Biochemist: The target is RNA 2',3'-cyclic phosphodiesterase from Acidipropionibacterium.

Target sequence: MRWCHSLFSDRKGVPAHDRAWTVEDNVRVPSAVILSFPDIDAVIGDIRDHLDPSASWGIPAHVSLIYPFARAHRITPELLETVRAVAAGTQPFEVRFDRTGWFGDETVWLGPAPQPALDDVVARCLAAFPQYPPYGGEFDEFVAHLTLVTGHSAQEAKDAERAVLPELPISTTAGGLTVVAGAPEPGGFDVVGEYPFAAREGSST

Starting minibinder: MAELILRMIKKGELDERELQIALQAFFFNYMVAVEKAREKNGGKDSEETEKQIEELREEFVEEIKEIFEEFRKNREQ

The two are predicted to dock like this:
Amino acid sequence: MRWCHSLFSDRKGVPAHDRAWTVEDNVRVPSAVILSFPDIDAVIGDIRDHLDPSASWGIPAHVSLIYPFARAHRITPELLETVRAVAAGTQPFEVRFDRTGWFGDETVWLGPAPQPALDDVVARCLAAFPQYPPYGGEFDEFVAHLTLVTGHSAQEAKDAERAVLPELPISTTAGGLTVVAGAPEPGGFDVVGEYPFAAREGSST
Amino acid sequence: MAELILRMIKKGELDERELQIALQAFFFNYMVAVEKAREKNGGKDSEETEKQIEELREEFVEEIKEIFEEFRKNREQ
Repeated sequence: MRWCHSLFSDRKGVPAHDRAWTVEDNVRVPSAVILSFPDIDAVIGDIRDHLDPSASWGIPAHVSLIYPFARAHRITPELLETVRAVAAGTQPFEVRFDRTGWFGDETVWLGPAPQPALDDVVARCLAAFPQYPPYGGEFDEFVAHLTLVTGHSAQEAKDAERAVLPELPISTTAGGLTVVAGAPEPGGFDVVGEYPFAAREGSST
Repeated sequence: MAELILRMIKKGELDERELQIALQAFFFNYMVAVEKAREKNGGKDSEETEKQIEELREEFVEEIKEIFEEFRKNREQ
């Protein structure tokens, strides 16, 4: 990772744009580590196909955990083994998307109910990849969300929210980590790897 | 979208959690702009298309830097 060329900032000793350099390096050929939920596309897929650009690019319904990740040509077996190791230390967990949220009047997202296992896998991803801090490391906490609509009109966003609200809550299982990489064009993203979580330890009594 | 985010930060109308969601939307909008630049030129690998895409990338990176800088200033207050 190449840090900022300038060390001057509004505060002494803090480079003004170190985190911006991390984003700059990796936005050219994007990749991400995601939680993939292809089963909930049975519920929201028609909306996503029209109003979420990532659906046309070939990405299933998802929550992004690390973005940007490594440039596609720099995804090494060692990086992927690290993703696999995080996944192997995680057990499947339920995710319940129970609300809508907004940014502005043109972006609608689905929010998960509180889930400590989600927070845990995020923390372990961040610890495993300190070189890929989400949003350049500007934030102290992670906000999980699933984009339903972006890049379309406010009216289309309102109509999509109206359509999805009767379907909430949507319950699913996070079953692994997925690495995707590609370009923003139809079918332009590939699954680089899928890494299942450890089998659920069943102790029934 | 950058102008909206910057204005909301300057007014104190965008907290850290909201900014995370806004940035994801901003990233998607940048990628949509790249997609549209390719479609406009017939999905071709011309020098003009690659120049347009590089200009979009440079603009996006500068806008991200502005957003982070403005957010840091607001957080210091």

Structural biologist: All the structures and outcomes here are model predictions, untested by experiment.

Biochemist: What happens with glutamine in place of Glu35 and methionine in place of Arg38, in the binder's second helix?

Structural biologist: Computed binding goes up, making this the baseline. Gln35 keeps glutamate's hydrogen bond to target Trp57 but drops a charge near target Glu185, possibly easing repulsion. Arg38 only grazed that glutamate, whereas Met38 rests against target Val27. The binder also shifts, bringing its Phe27 onto target Phe8, so credit is hard to assign.

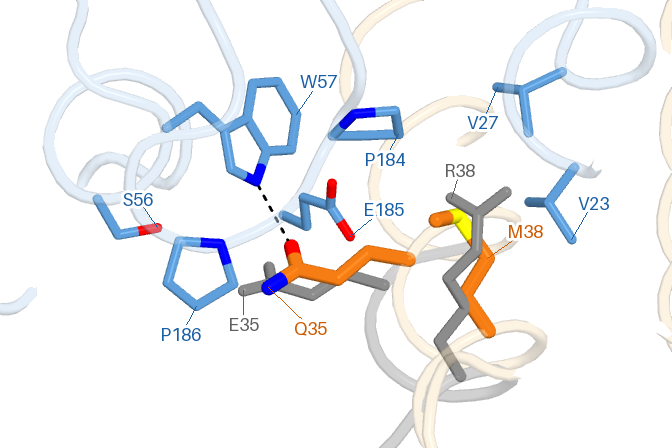
Gln35 and Met38 near target Trp57, Glu185 and Val27, with old side chains gray, new ones orange and target residues blue. Here and below, any dashes link polar atoms that lie close in one sampled model; the text goes by what most predictions agree on, which may be fewer bonds.

Biochemist: And proline in place of Ala25, tyrosine in place of Phe60 and alanine in place of Phe71?

Structural biologist: This mutant underperforms badly in silico, and cannot be placed reliably. Ala25 sat near target Phe103, while the third-helix phenylalanines met target Phe8 and Met1. Proline plausibly disrupts the second helix, though its effect isn't isolated.

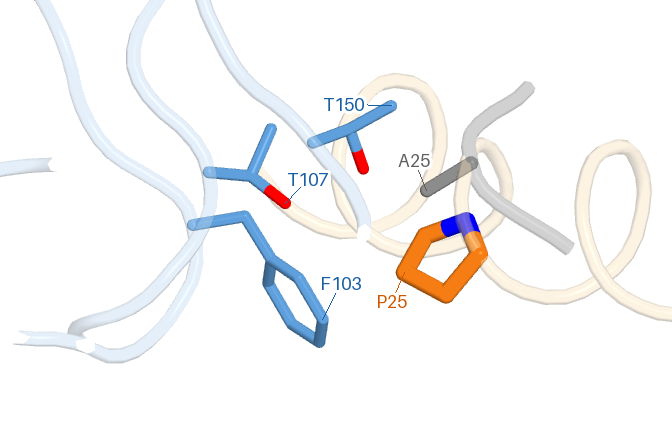
The Pro25 mutation, with target Phe103, Thr107 and Thr150.

Biochemist: What about lysine in place of Phe27 and serine in place of Arg57?

Structural biologist: Computed binding goes down. Phe27 nestled among target Phe8, Tyr67, Pro68 and Tyr135. Of those, lysine retains only Tyr67, adding a backbone hydrogen bond to target Asn26 as the binder shifts. Serine, in the third helix, loses arginine's bond to the target's Phe8 backbone. Either loss could matter.

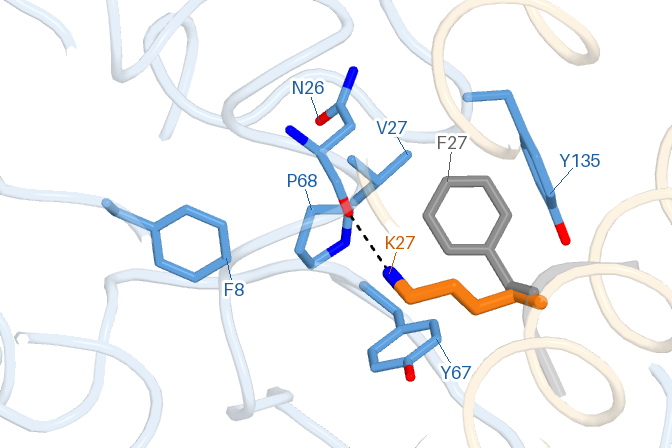
Lys27 with target Phe8, Asn26, Tyr67 and Tyr135.

Biochemist: Methionine in place of Leu19, histidine in place of Asn29 and lysine in place of Glu50?

Structural biologist: Computed binding holds level, so the baseline stays. Methionine covers target Phe139 as leucine did, neither side chain at 29 makes steady contact, and Lys50 eases away from target Asn26.

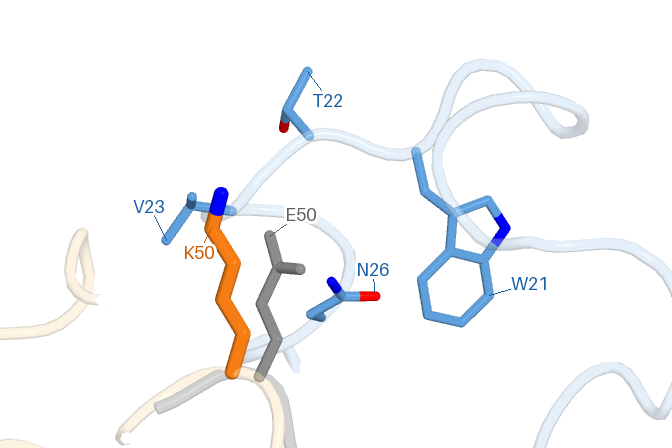
Lys50 with target Val23 and Asn26.

Biochemist: How about isoleucine in place of Leu19, isoleucine in place of Gln35 and methionine in place of Phe60?

Structural biologist: It is expected to be a far weaker binder, with no trustworthy placement. Isoleucine cannot make Gln35's hydrogen bond to target Trp57, and its branching suits helices less than leucine's. Methionine also removes a ring beside target Phe8. The cause remains unresolved.

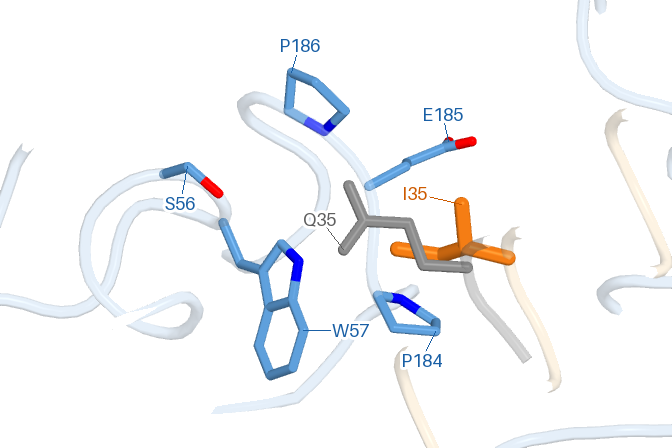
The Ile35 mutation, with target Trp57 and Pro184.

Biochemist: Lysine in place of Phe28, tyrosine in place of Phe60 and tyrosine in place of Phe68?

Structural biologist: It ties with the baseline in silico and isn't kept. Lys28 trades contact with target Ser54 and Thr147 for a salt bridge to target Asp52. Tyr60 leaves target Phe8, while Tyr68, in the third helix, leaves target Met1 and Trp3 but hydrogen-bonds to the target's Tyr135 backbone. Gains may offset losses.

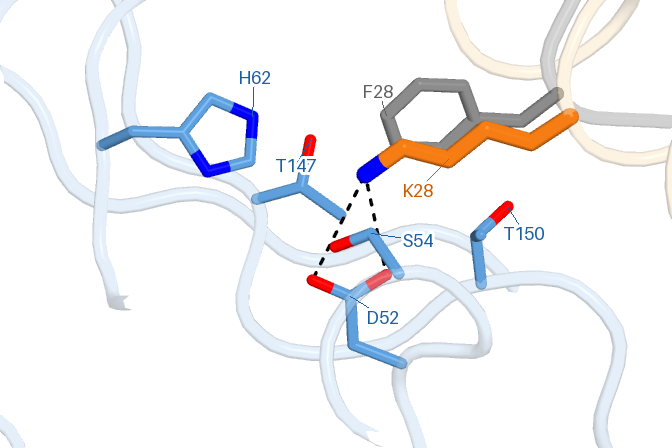
Lys28 with target Asp52, Thr147 and Thr150.

Biochemist: Phenylalanine in place of Leu14, tryptophan in place of Tyr30 and asparagine in place of Phe68?

Structural biologist: Computed binding goes down sharply. Loop position 14 contributes little contact either way, and Trp30 settles against target Val29. But Phe68 spanned target Met1, Trp3, Gly136, Gly137 and Phe139, and small, polar asparagine holds none of them. That is the likeliest cost.

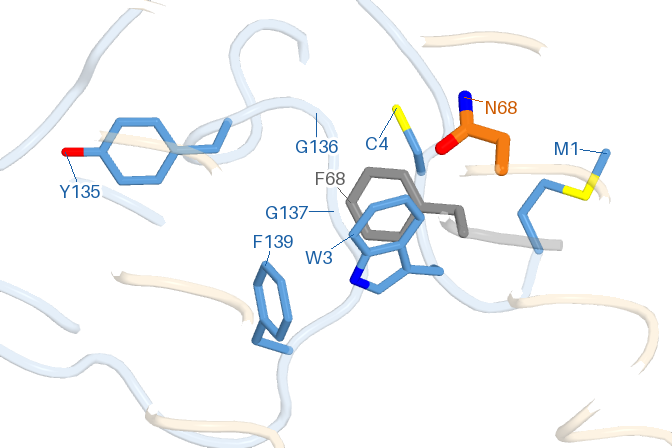
Asn68 with target Met1, Trp3 and Phe139.

Biochemist: Within the second helix, histidine in place of Gln24, valine in place of Ala25 and threonine in place of Phe28?

Structural biologist: This mutant outperforms in silico and becomes the baseline. His24 preserves the hydrogen bond to target His145, loses the one to target Tyr135, and adds contact with target Tyr67. Valine presses against target Phe103 and Thr107, which alanine only brushed. Thr28 keeps just target Thr150. Snugger filling at 24 and 25 may explain the gain, but the mutations come together.

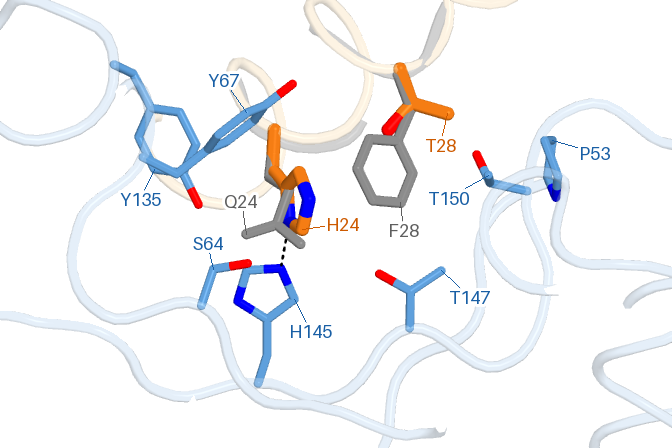
His24 and Thr28 with target Tyr67, Tyr135, His145 and Thr150.

Biochemist: Lysine in place of Phe27, leucine in place of Asp45 and tyrosine in place of Phe60?

Structural biologist: It is expected to be a much weaker binder. Lys27 again keeps only Tyr67 of the target's aromatic cluster, and Tyr60 leaves target Phe8. Loop position 45 stays clear of the target. Since an earlier mutant tolerates Tyr60, lysine is the main suspect.

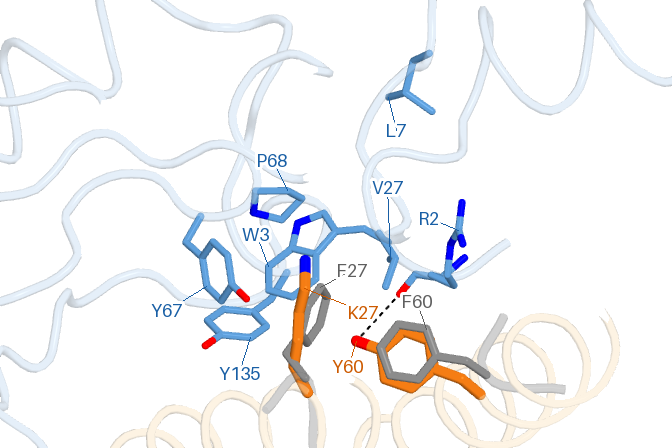
Lys27 and Tyr60 with target Trp3, Tyr67 and Tyr135.

Biochemist: Arginine in place of Gln20, tyrosine in place of Phe27 and leucine in place of Phe60?

Structural biologist: Computed binding goes down. Gln20's amide hydrogen-bonded to the backbone of target Glu141 and Val143. The longer arginine reaches target Pro134 and Tyr135 without those bonds. Tyr27 and Leu60 also both lose target Phe8.

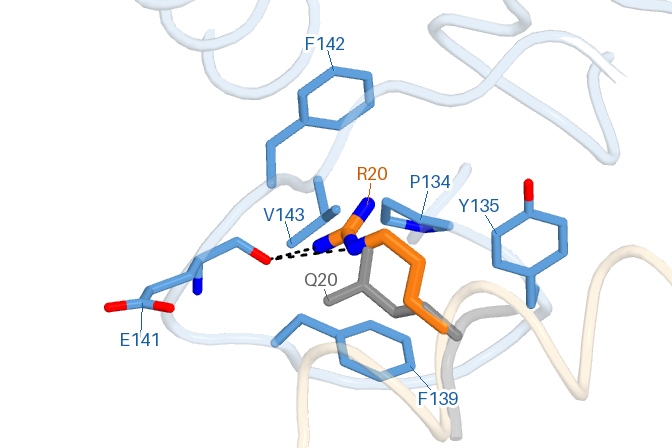
Arg20 with target Tyr135, Glu141 and Val143.

Biochemist: Alanine in place of Arg17 and glycine in place of Ala22?

Structural biologist: Computed binding is essentially unchanged, and the baseline stands. These second-helix mutations remove a salt bridge to target Glu141 and loosen contact with target Phe103. Arg17 also lay near target Arg99, so repulsion may have offset its bridge.

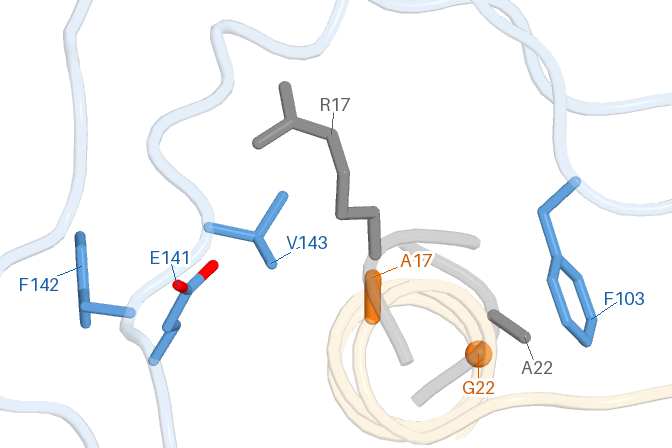
Ala17 and Gly22 with target Phe103, Glu141 and Val143.

Biochemist: Glutamate in place of Gln20 and valine in place of Arg72?

Structural biologist: The mutant underperforms in silico. Glutamate cannot donate hydrogen bonds as the amide does, and leaves the target's Glu141 and Val143 backbone to touch Tyr135. Arg72, in the third helix, only skimmed target Met1, so position 20 probably accounts for the drop.

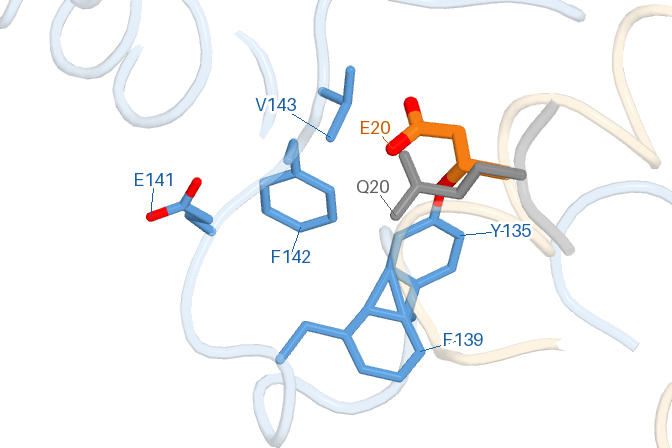
Glu20 with target Tyr135, Glu141 and Val143.

Biochemist: Phenylalanine in place of Leu19, leucine in place of Tyr30 and valine in place of Phe71?

Structural biologist: It is expected to be a weaker binder. Phe19 keeps target Phe139 and adds target Met1, which Val71 gives up. Leu30 trades target Trp21 for Val27. Losing either ring could be responsible.

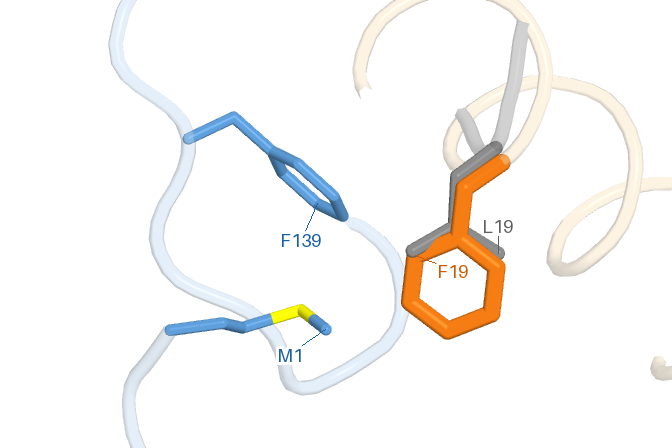
Phe19 with target Met1 and Phe139.

Biochemist: Lysine in place of Phe27 and tyrosine in place of Ile64?

Structural biologist: Computed binding goes down steeply. The binder shifts, and Lys27 hydrogen-bonds to target Asn26 while losing target Phe8, Pro68 and Tyr135. In the third helix, Tyr64 abandons target Trp3 for Val23 and Asn26. Polar bonds apparently cannot replace the lost nonpolar contacts.

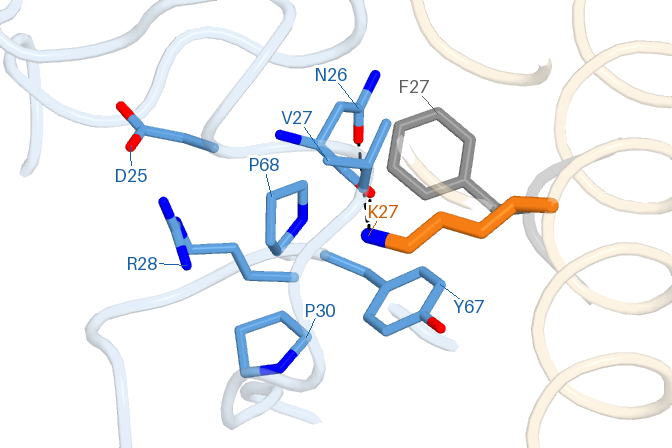
Lys27 with target Asn26, Tyr67 and Pro68.

Biochemist: Lysine in place of Phe27 with leucine in place of Phe68?

Structural biologist: That underperforms in silico. Lysine holds only target Tyr67, and leucine touches only target Glu138 instead of the broad surface Phe68 covered. Leucine is nonpolar too, so ring size and shape may matter here.

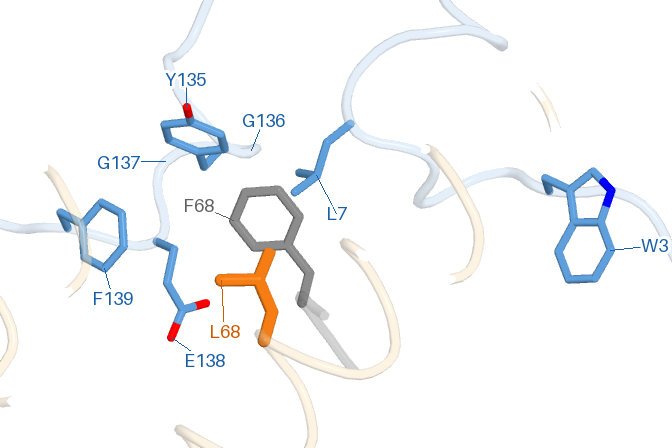
Leu68 with target Trp3, Glu138 and Phe139.

Biochemist: Phenylalanine in place of Leu19, leucine in place of Lys44 and arginine in place of Glu50?

Structural biologist: It is expected to bind about as well as the baseline, which stays. Phe19 again meets target Met1 and Phe139, loop residue Leu44 grazes target Ala183, and Arg50 loses target Val23. This suggests the earlier Phe19 mutant suffers from its changes at 30 or 71.

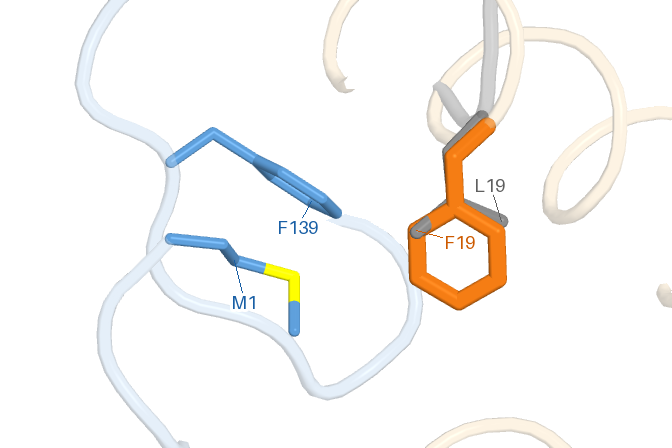
Phe19 beside target Met1 and Phe139.

Biochemist: Histidine in place of Asn29 and leucine in place of Met31?

Structural biologist: Computed binding shows no clear change, so neither is kept. His29 only brushes target Thr150. As the binder shifts, Leu31 retains target Trp57 and Pro184, exchanging Val29 and Phe189 for Pro30. Either nonpolar side chain seems to serve.

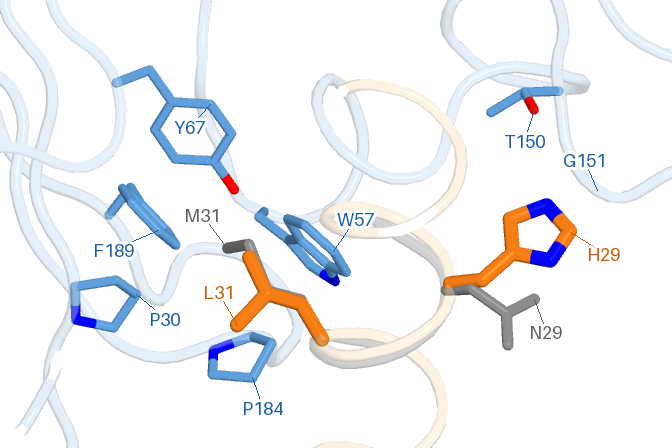
Leu31 and His29 with target Trp57, Thr150 and Pro184.

Biochemist: Which design comes out best?

Structural biologist: The one carrying His24, Val25, Thr28, Gln35 and Met38. It is expected to be a far stronger binder than the start, with a confidently modelled interface.

Final sequence: MAELILRMIKKGELDERELQIALHVFFTNYMVAVQKAMEKNGGKDSEETEKQIEELREEFVEEIKEIFEEFRKNREQ

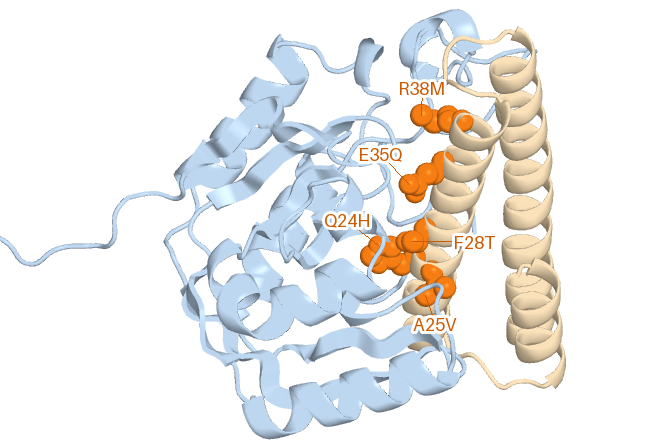
The final complex, with the target pale blue, the binder pale orange and side chains that differ from the start as orange spheres.

Biochemist: So what does this target want from a binder?

Structural biologist: The predictions favor a second helix that carries most of the interface, supported by the third. They favor phenylalanine at binder position 27, among target Phe8, Tyr67 and Tyr135, an aromatic ring at 68, and glutamine at 20 to bond with the target backbone. His24, Val25 and Thr28 are favored as a set, as are Gln35 and Met38. Position 31 takes methionine or leucine against target Trp57, while 17, 29 and 50 look permissive.

They argue against lysine at 27, charge at 20, smaller side chains at 68 and proline in the second helix. More tentatively, they support keeping binder Tyr30, Ile64 and Phe71. Because every mutant combines mutations, each single-position preference is an inference.